The target is the sulfur carrier subunit of a bacterial molybdopterin synthase, and the binder is a nanobody (VHH). The site is a largely hydrophobic patch of strands, bordered by polar loops and the target's C-terminal tail.

Target sequence: MKIKVKLYTTLEKYAKGKVLENNTIILHKDTTLQGLSHYLNIPNDNGIVFLVNDSLKDKEFGLHEGDEVKIFSFIAGG

Starting nanobody: QVQLQESGGGLVQAGGSLRLSCAASGSISSSYSMGWYRQAPGKEREFVATIFSFGITAYADSVKGRFTISRDNAKNTVYLQMNSLKPEDTAVYYCAVLRLIPTSGTLKVKYWGQGTQVTVSS

Predicted starting complex, target first:
Amino acid sequence: MKIKVKLYTTLEKYAKGKVLENNTIILHKDTTLQGLSHYLNIPNDNGIVFLVNDSLKDKEFGLHEGDEVKIFSFIAGG
Amino acid sequence: QVQLQESGGGLVQAGGSLRLSCAASGSISSSYSMGWYRQAPGKEREFVATIFSFGITAYADSVKGRFTISRDNAKNTVYLQMNSLKPEDTAVYYCAVLRLIPTSGTLKVKYWGQGTQVTVSS
Repeated sequence: MKIKVKLYTTLEKYAKGKVLENNTIILHKDTTLQGLSHYLNIPNDNGIVFLVNDSLKDKEFGLHEGDEVKIFSFIAGG
Repeated sequence: QVQLQESGGGLVQAGGSLRLSCAASGSISSSYSMGWYRQAPGKEREFVATIFSFGITAYADSVKGRFTISRDNAKNTVYLQMNSLKPEDTAVYYCAVLRLIPTSGTLKVKYWGQGTQVTVSS
């Protein structure tokens, strides 16, 4: 399953070595947002926001082929 | 302790445009987002759009590509540009200040505005 992922702010470092140059990741077909977070080694951090195709989704949302995922920390520093 | 004041509502023909504004009184933490909800007669209040502190935006599927949310942080003001309006967009539009519930990933409204009527005639 091929998806696009963009990491923002303090989370940008977690793309290193995991995300292809075109912002693409290849995942198992049954991967959730929580599974994606584990793949990227993002700590289990309250305040992480997931958008799938510009809609807010929770960690249990199942990803599909061609989904565009944006991940950022909403509670950075504050 | 925070008051929200909407403006810009009105009557418009289908295909037309309106721009809503919402000014917040008082200080709003950067850990909150501002956004818009709407309620049509006989329906539950539904999410329309939000803008987060980093300028990242999210939209309901029904308005994507037609509505644009923006924010002026210096004025504590959020705007909703509504283009290509349809009769089904007719509703009271509420400005809201939202807090993310970190454990569930859901948004909770902390403060509601009074609402502004938008009526789209066919």

None of these nanobodies has been made or assayed; all structures and binding effects are predictions. Numbering is sequential along each chain, with no antibody scheme.

At the start, F52, F54, I56 and A58 in the nanobody's CDR2 cover target Y8, T9, L51, F72 and F74. Nanobody Y59, D61 and K64 hydrogen-bond to the target's N53–S55 loop. In CDR3, L100 lies on target G47, V49 and F74, P102 on target N46, and L107 on target L56. Each round alters the parent, the best design so far, which is replaced only by an improvement.

## Round 1: S31G, A58R, P102A

With S31G, A58R and P102A, the nanobody is expected to be a weaker binder. No reliable complex emerges. In the parent, CDR1 residue S31 grazes target F74, A58 rests on target L51, and P102 meets target N46. A long, charged arginine may fit poorly against that leucine, though any of the three could be responsible.

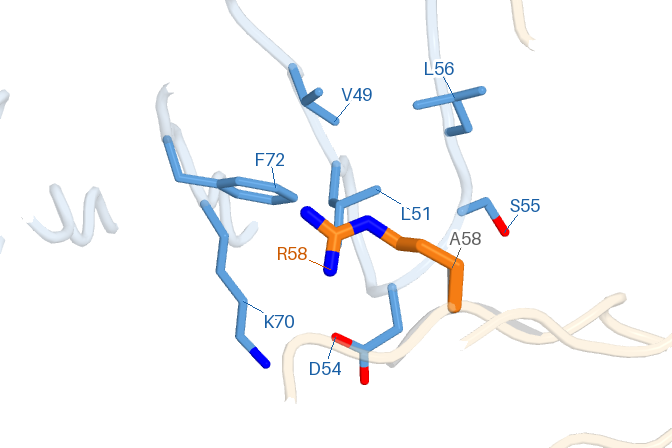
A58R overlaid on the parent's pose near target L51, D54 and F72, with the old side chain gray, the new one orange and target residues blue. Only one of the repeated predictions is pictured each time, with dashes for its possible hydrogen bonds; the text goes by what most predictions agree on, which may be fewer bonds.

## Round 2: I56T, Y59N

I56T and Y59N, both in CDR2, are expected to give a weaker binder, and its placement is uncertain. Threonine offers less nonpolar surface than I56 presents to target Y8 and F72, a plausible cost. Y59 bonds to target D54 through its backbone, so its side chain's role is less clear.

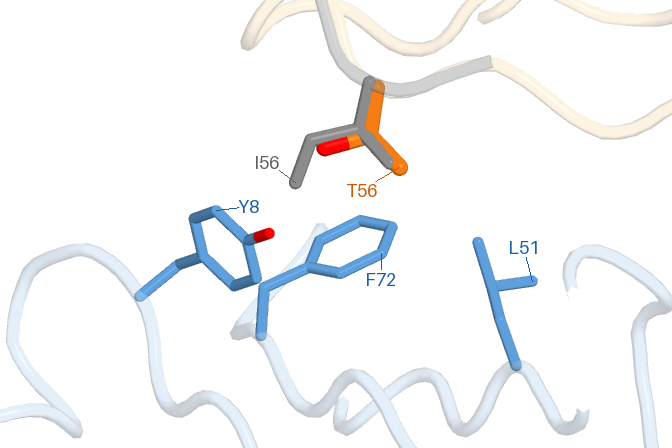
I56T overlaid on the parent's pose beside target Y8, L51 and F72.

## Round 3: F54L, L100G

The variant carrying F54L and L100G is expected to be a much stronger binder. In CDR2, L54 keeps the contact with target T9 and adds target F72. In CDR3, G100 gives up the leucine's packing and only brushes target F74, and P102 leaves target N46. In exchange, nanobody Y32, F52 and L98 gain contacts with target G77, V49 and F74, respectively. Smaller side chains may let the loops settle better around the patch. Both substitutions are carried forward.

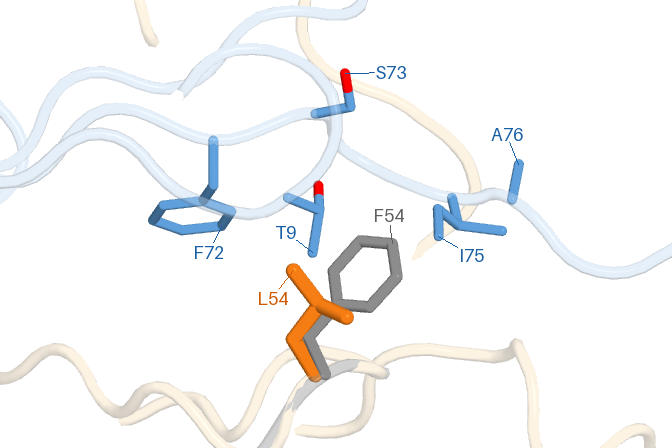
F54L with target T9, F72, I75 and A76.

## Round 4: S29D, I101L

S29D and I101L yield what is expected to be a weaker binder than the new parent. CDR1 position 29 has no lasting contact either way. In CDR3, I101 sits against target V49 and F74, whereas leucine only skims the surface. Nanobody Y32 and L98 also lose their new contacts, suggesting that the loops shift.

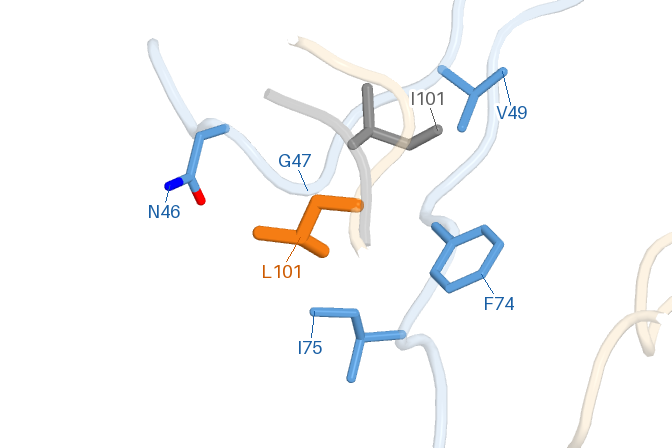
I101L among target N46, G47, V49 and F74.

## Round 5: S33F, L54T, T103H

Together, S33F, L54T and T103H are expected to make a much weaker binder, with no dependable pose. In the parent, CDR1 residue S33 lies against target F74, L54 covers target T9 and F72, and CDR3 residue T103 grazes target N46 and K59. Crowding at 33 and reduced hydrophobic surface at 54 are both plausible causes.

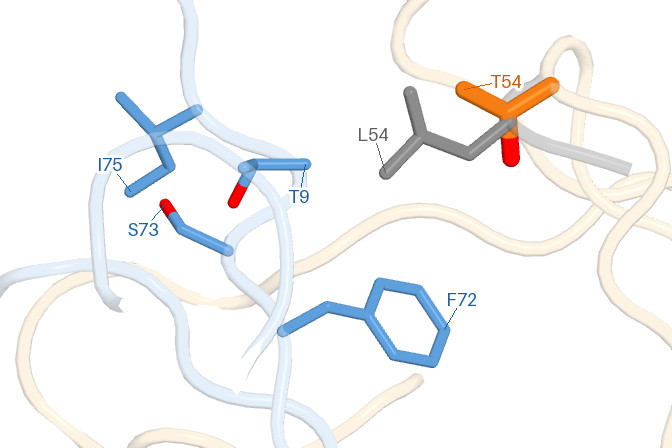
L54T near target T9, F72 and I75.

## Round 6: S53E, Y59R

After S53E and Y59R in CDR2, a weaker binder is expected. R59 keeps the backbone bond to target D54, packs against that residue and adds a bond to target N53, but nanobody K64 loses its own bond there. E53 loses serine's light touch on target I75, while F52 and L54 slip off target V49 and F72, respectively. The added polar contacts, including one from T103 to target N46, apparently do not repay the lost packing.

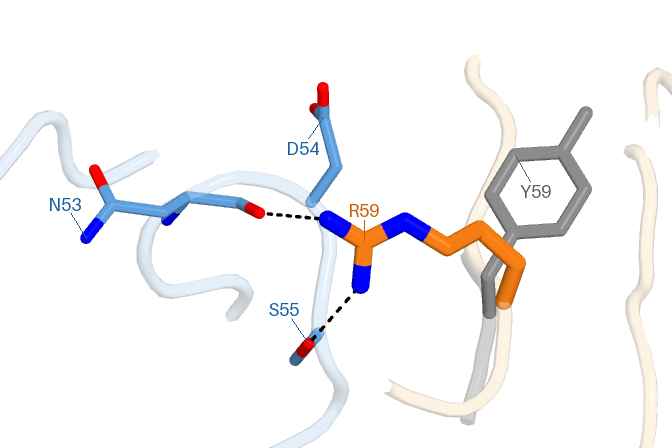
Y59R beside target N53, D54 and S55.

## Round 7: T57P, R99K

T57P in CDR2 and R99K in CDR3 are expected to produce a stronger binder. Both positions remain peripheral, 57 near target L51 and D54, and 99 near target F74 and A76. Nanobody P102 replaces L107 against target L56. Proline may stiffen CDR2 usefully, but the contacts do not explain the gain. This variant becomes the parent.

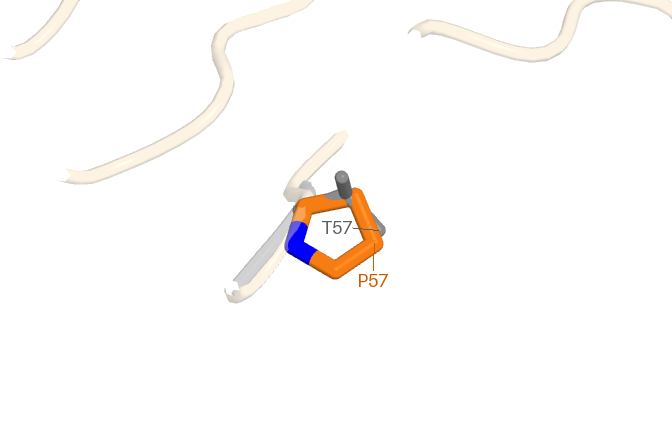
T57P, with no target residue close enough to be drawn.

## Round 8: I101L, S104P

Combining I101L and S104P in CDR3 is expected to give a weaker binder. I101 lies on target G47, V49 and F74, while L101 holds no consistent contact. Position 104 stays off the target as either residue, so lost packing at 101 is the likelier explanation.

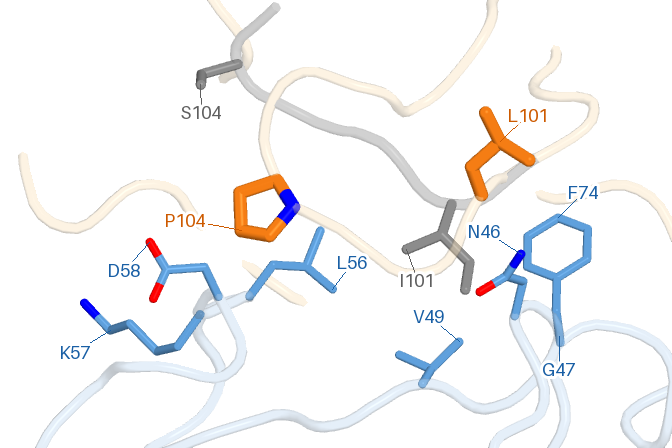
I101L and S104P with target N46, G47, V49 and F74.

## Round 9: S53L, I56W

With S53L and I56W, the design is expected to be a much weaker binder, and it cannot be placed reliably. Both substitutions enlarge CDR2 side chains. Tryptophan may be too big for the space I56 fills against target Y8 and F72, and leucine may crowd target I75, which S53 only brushes.

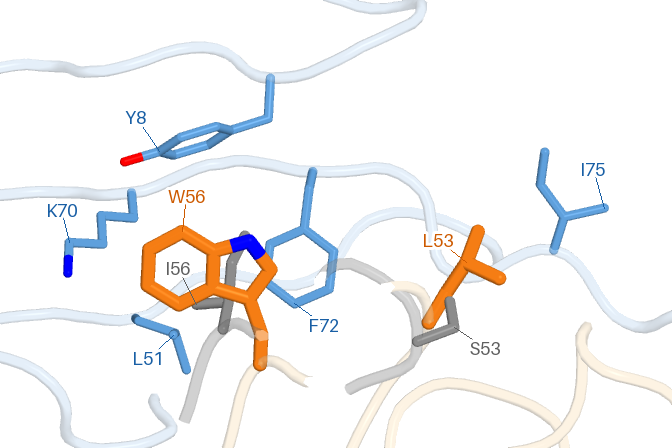
I56W and S53L near target Y8, L51, F72 and I75.

## Round 10: F52H, L54H

The CDR2 pair F52H and L54H is expected to make a much weaker binder. No convincing complex is found. In the parent, F52 covers target V49, F72 and F74, and L54 covers target Y8, T9 and F72. Histidine's ring nitrogens need hydrogen-bond partners when buried, which this mostly nonpolar surface probably cannot supply.

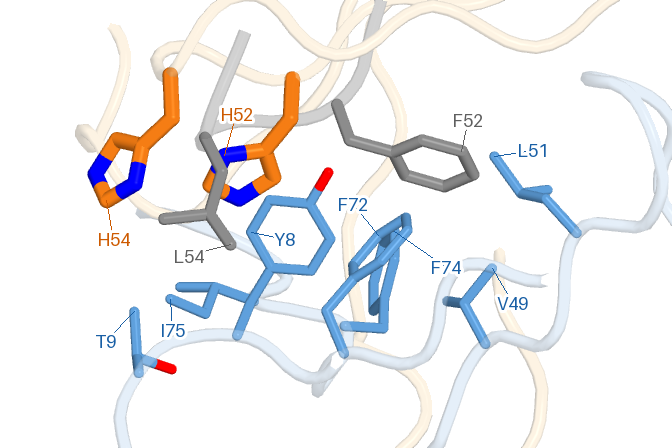
F52H and L54H overlaid on the parent's pose near target Y8, T9, V49, F72 and F74.

## Round 11: L98E, I101L, S104P

L98E, I101L and S104P, all in CDR3, are expected to give a stronger binder. E98 only grazes target F74, where leucine packs. L101 retains isoleucine's contacts with target V49 and F74, though not G47, and P104 comes within light reach of target N46 and K57–K59. Nanobody S31 now lies on target I75, S53 bonds to the backbone of target G77, and P102 trades target L56 for a backbone bond to target N46.

This variant differs from that of round 8 only by L98E, so that substitution turns the result around in this background, perhaps by letting the loops reseat. All three are carried forward.

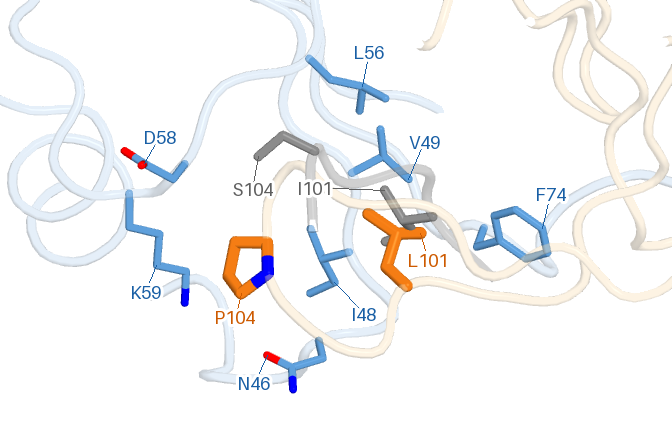
I101L and S104P with target N46, V49, D58, K59 and F74.

## Round 12: E98G, P102R

E98G and P102R in CDR3 leave a binder that is expected to be much weaker. G98 loses the faint contact with target F74, while R102 still bonds to target N46, now to its backbone. Nanobody S33, L54 and L101 lose packing on target F74, A76 and V49, respectively. Adding a glycine while removing a proline may loosen the loop.

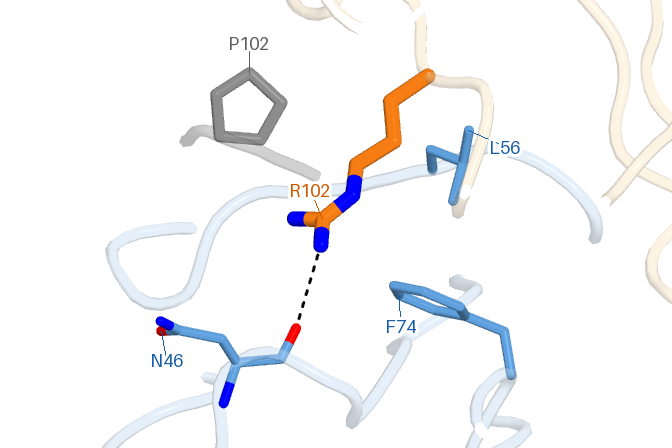
P102R near target N46, L56 and F74, with the parent overlaid on the variant's pose.

## Round 13: F52W, I56D

The F52W and I56D variant is expected to be a much weaker binder, and its pose is unresolved. The parent's F52 fits among target V49, L51, F72 and F74, where tryptophan may lack room. Aspartate at 56 would put a charge against the rings of target Y8 and F72, which likely suit isoleucine better.

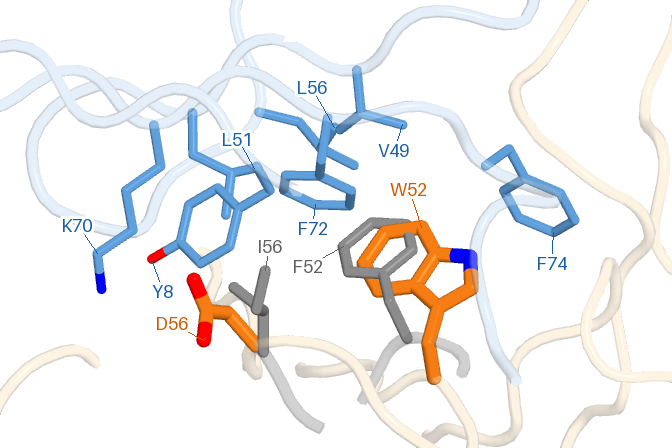
F52W and I56D overlaid on the parent's pose among target Y8, V49, L51, F72 and F74.

## Round 14: S31F, S53G

From S31F in CDR1 and S53G in CDR2, a much weaker binder is expected. F31 extends serine's contact with target I75 to A76 and G77. However, G53 loses the bond to target G77, L54 leaves target A76, and P102 loses its bond to target N46. Covering more of the tail does not seem to compensate.

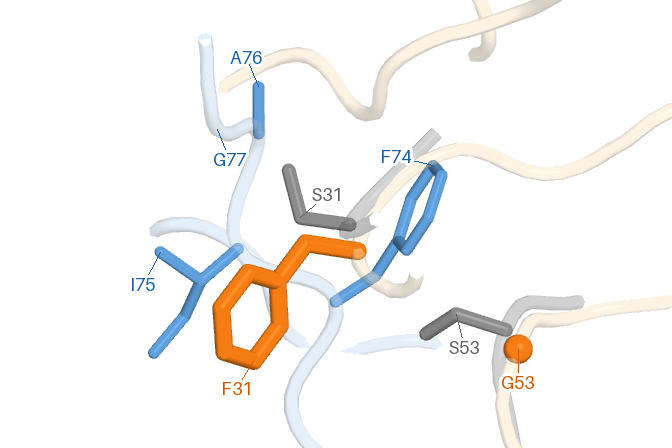
S31F and S53G along target F74, I75, A76 and G77.

## Round 15: P57H, Y59R

P57H with Y59R is expected to make a much weaker binder, with no trustworthy placement. In the parent, P57 grazes target L51 and D54, and the Y59 backbone bonds to target D54 and S55. Replacing both may disturb the CDR2 shape that aligns those bonds.

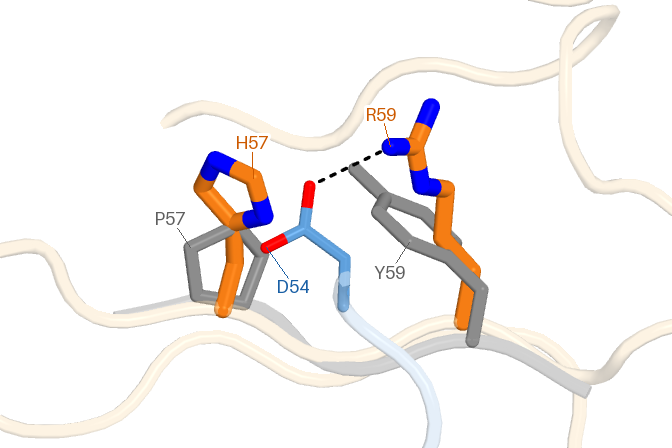
Y59R and P57H beside target D54.

## Round 16: E98I, P102L

With E98I and P102L in CDR3, the nanobody is expected to bind about as well as the parent. I98 sits more fully on target F74 than glutamate does, but nanobody L101 and L107 lose their packing there. The bonds from position 102 to target N46 and from S53 to target G77 also disappear. Gains and losses may cancel, and the parent stays.

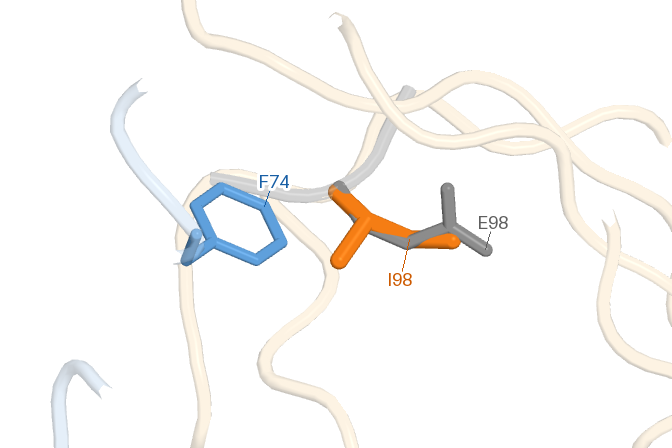
E98I beside target F74.

## Round 17: F52A, G100N

F52A and G100N are expected to yield a much weaker binder, for which no reliable complex is modelled. Alanine removes the CDR2 ring that spans target V49, L51, F72 and F74, probably leaving a cavity. Asparagine also adds bulk where CDR3 passes lightly over target F74.

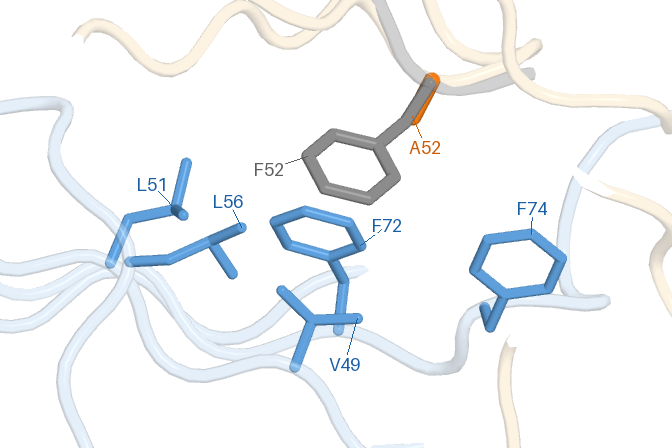
F52A overlaid on the parent's pose among target V49, L51, F72 and F74.

## Round 18: S33P, S53E

The design with S33P and S53E is expected to be a much weaker binder. P33 keeps CDR1's contact with target F74, but E53 loses CDR2's bond to target G77. Nanobody S31 comes off target I75, and L54 off target F72 and A76. New contacts from K64 and P102 to target D54 and L56 apparently cannot offset the looser hold around the tail.

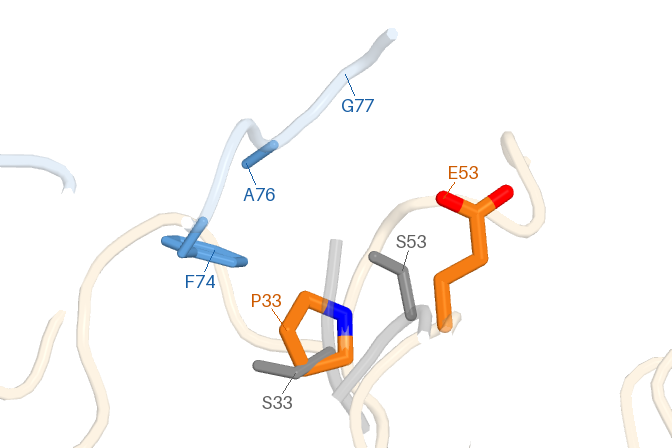
S33P and S53E near target F74, A76 and G77.

## Round 19: S31F, P104S

Pairing S31F with P104S is expected to give a much weaker binder. F31 again spreads from target I75 to A76 and G77, while S104 keeps only a slight touch on target D58. Nanobody S53 loses its bond to target G77, and L101 leaves target F74. As in round 14, the large ring may disturb how the tail sits.

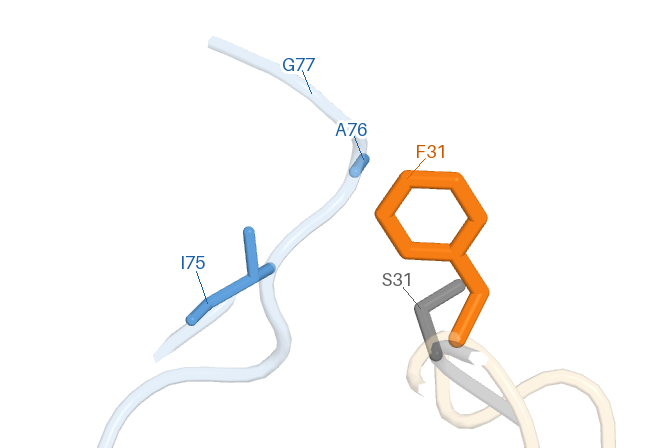
S31F against target I75, A76 and G77.

## The best design and what the target wants

The best design comes from round 11. It carries F54L, T57P, L98E, R99K, L100G, I101L and S104P, has a confidently modelled interface, and is expected to be a much stronger binder than the starting nanobody.

Final nanobody: QVQLQESGGGLVQAGGSLRLSCAASGSISSSYSMGWYRQAPGKEREFVATIFSLGIPAYADSVKGRFTISRDNAKNTVYLQMNSLKPEDTAVYYCAVEKGLPTPGTLKVKYWGQGTQVTVSS

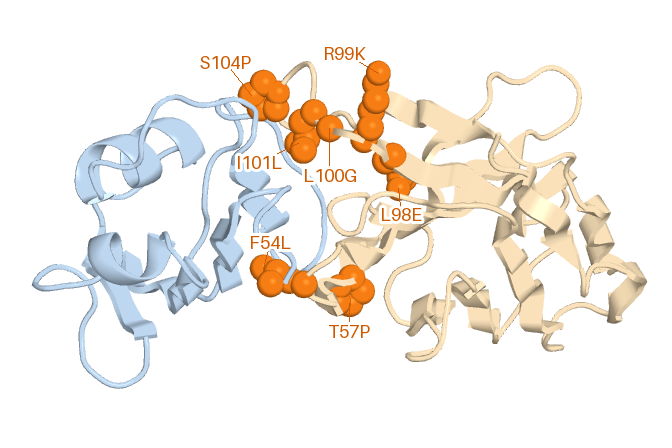
The final complex, with the target pale blue, the nanobody pale orange and side chains that differ from the start as orange spheres.

The predictions favor a hydrophobic CDR2 over the target's strands, with phenylalanine at 52, leucine at 54 and isoleucine at 56 all meeting target F72, and a small alanine at 58 on target L51. Variants with polar, charged or oversized residues here fare worse, as does the one with alanine at 52.

At the edges, they favor serines at nanobody positions 31, 33 and 53, along target F74–G77. The target's N53–S55 loop is held by the Y59 backbone and by framework residues D61 and K64, with D61 also forming a salt bridge to target K57. In CDR3, they favor glycine at 100, an aliphatic residue at 101 on target V49 and F74, and leucine at 107 on target L56 and F74. Leucine at 101 depends on its context, and glutamate at 98 helps in one background without being indispensable.

The predictions disfavor bulk beside the tail, arginine at 59, and extra contacts at the rim that come at the cost of central packing. Because substitutions are made in groups, most of these single-position preferences remain inferences.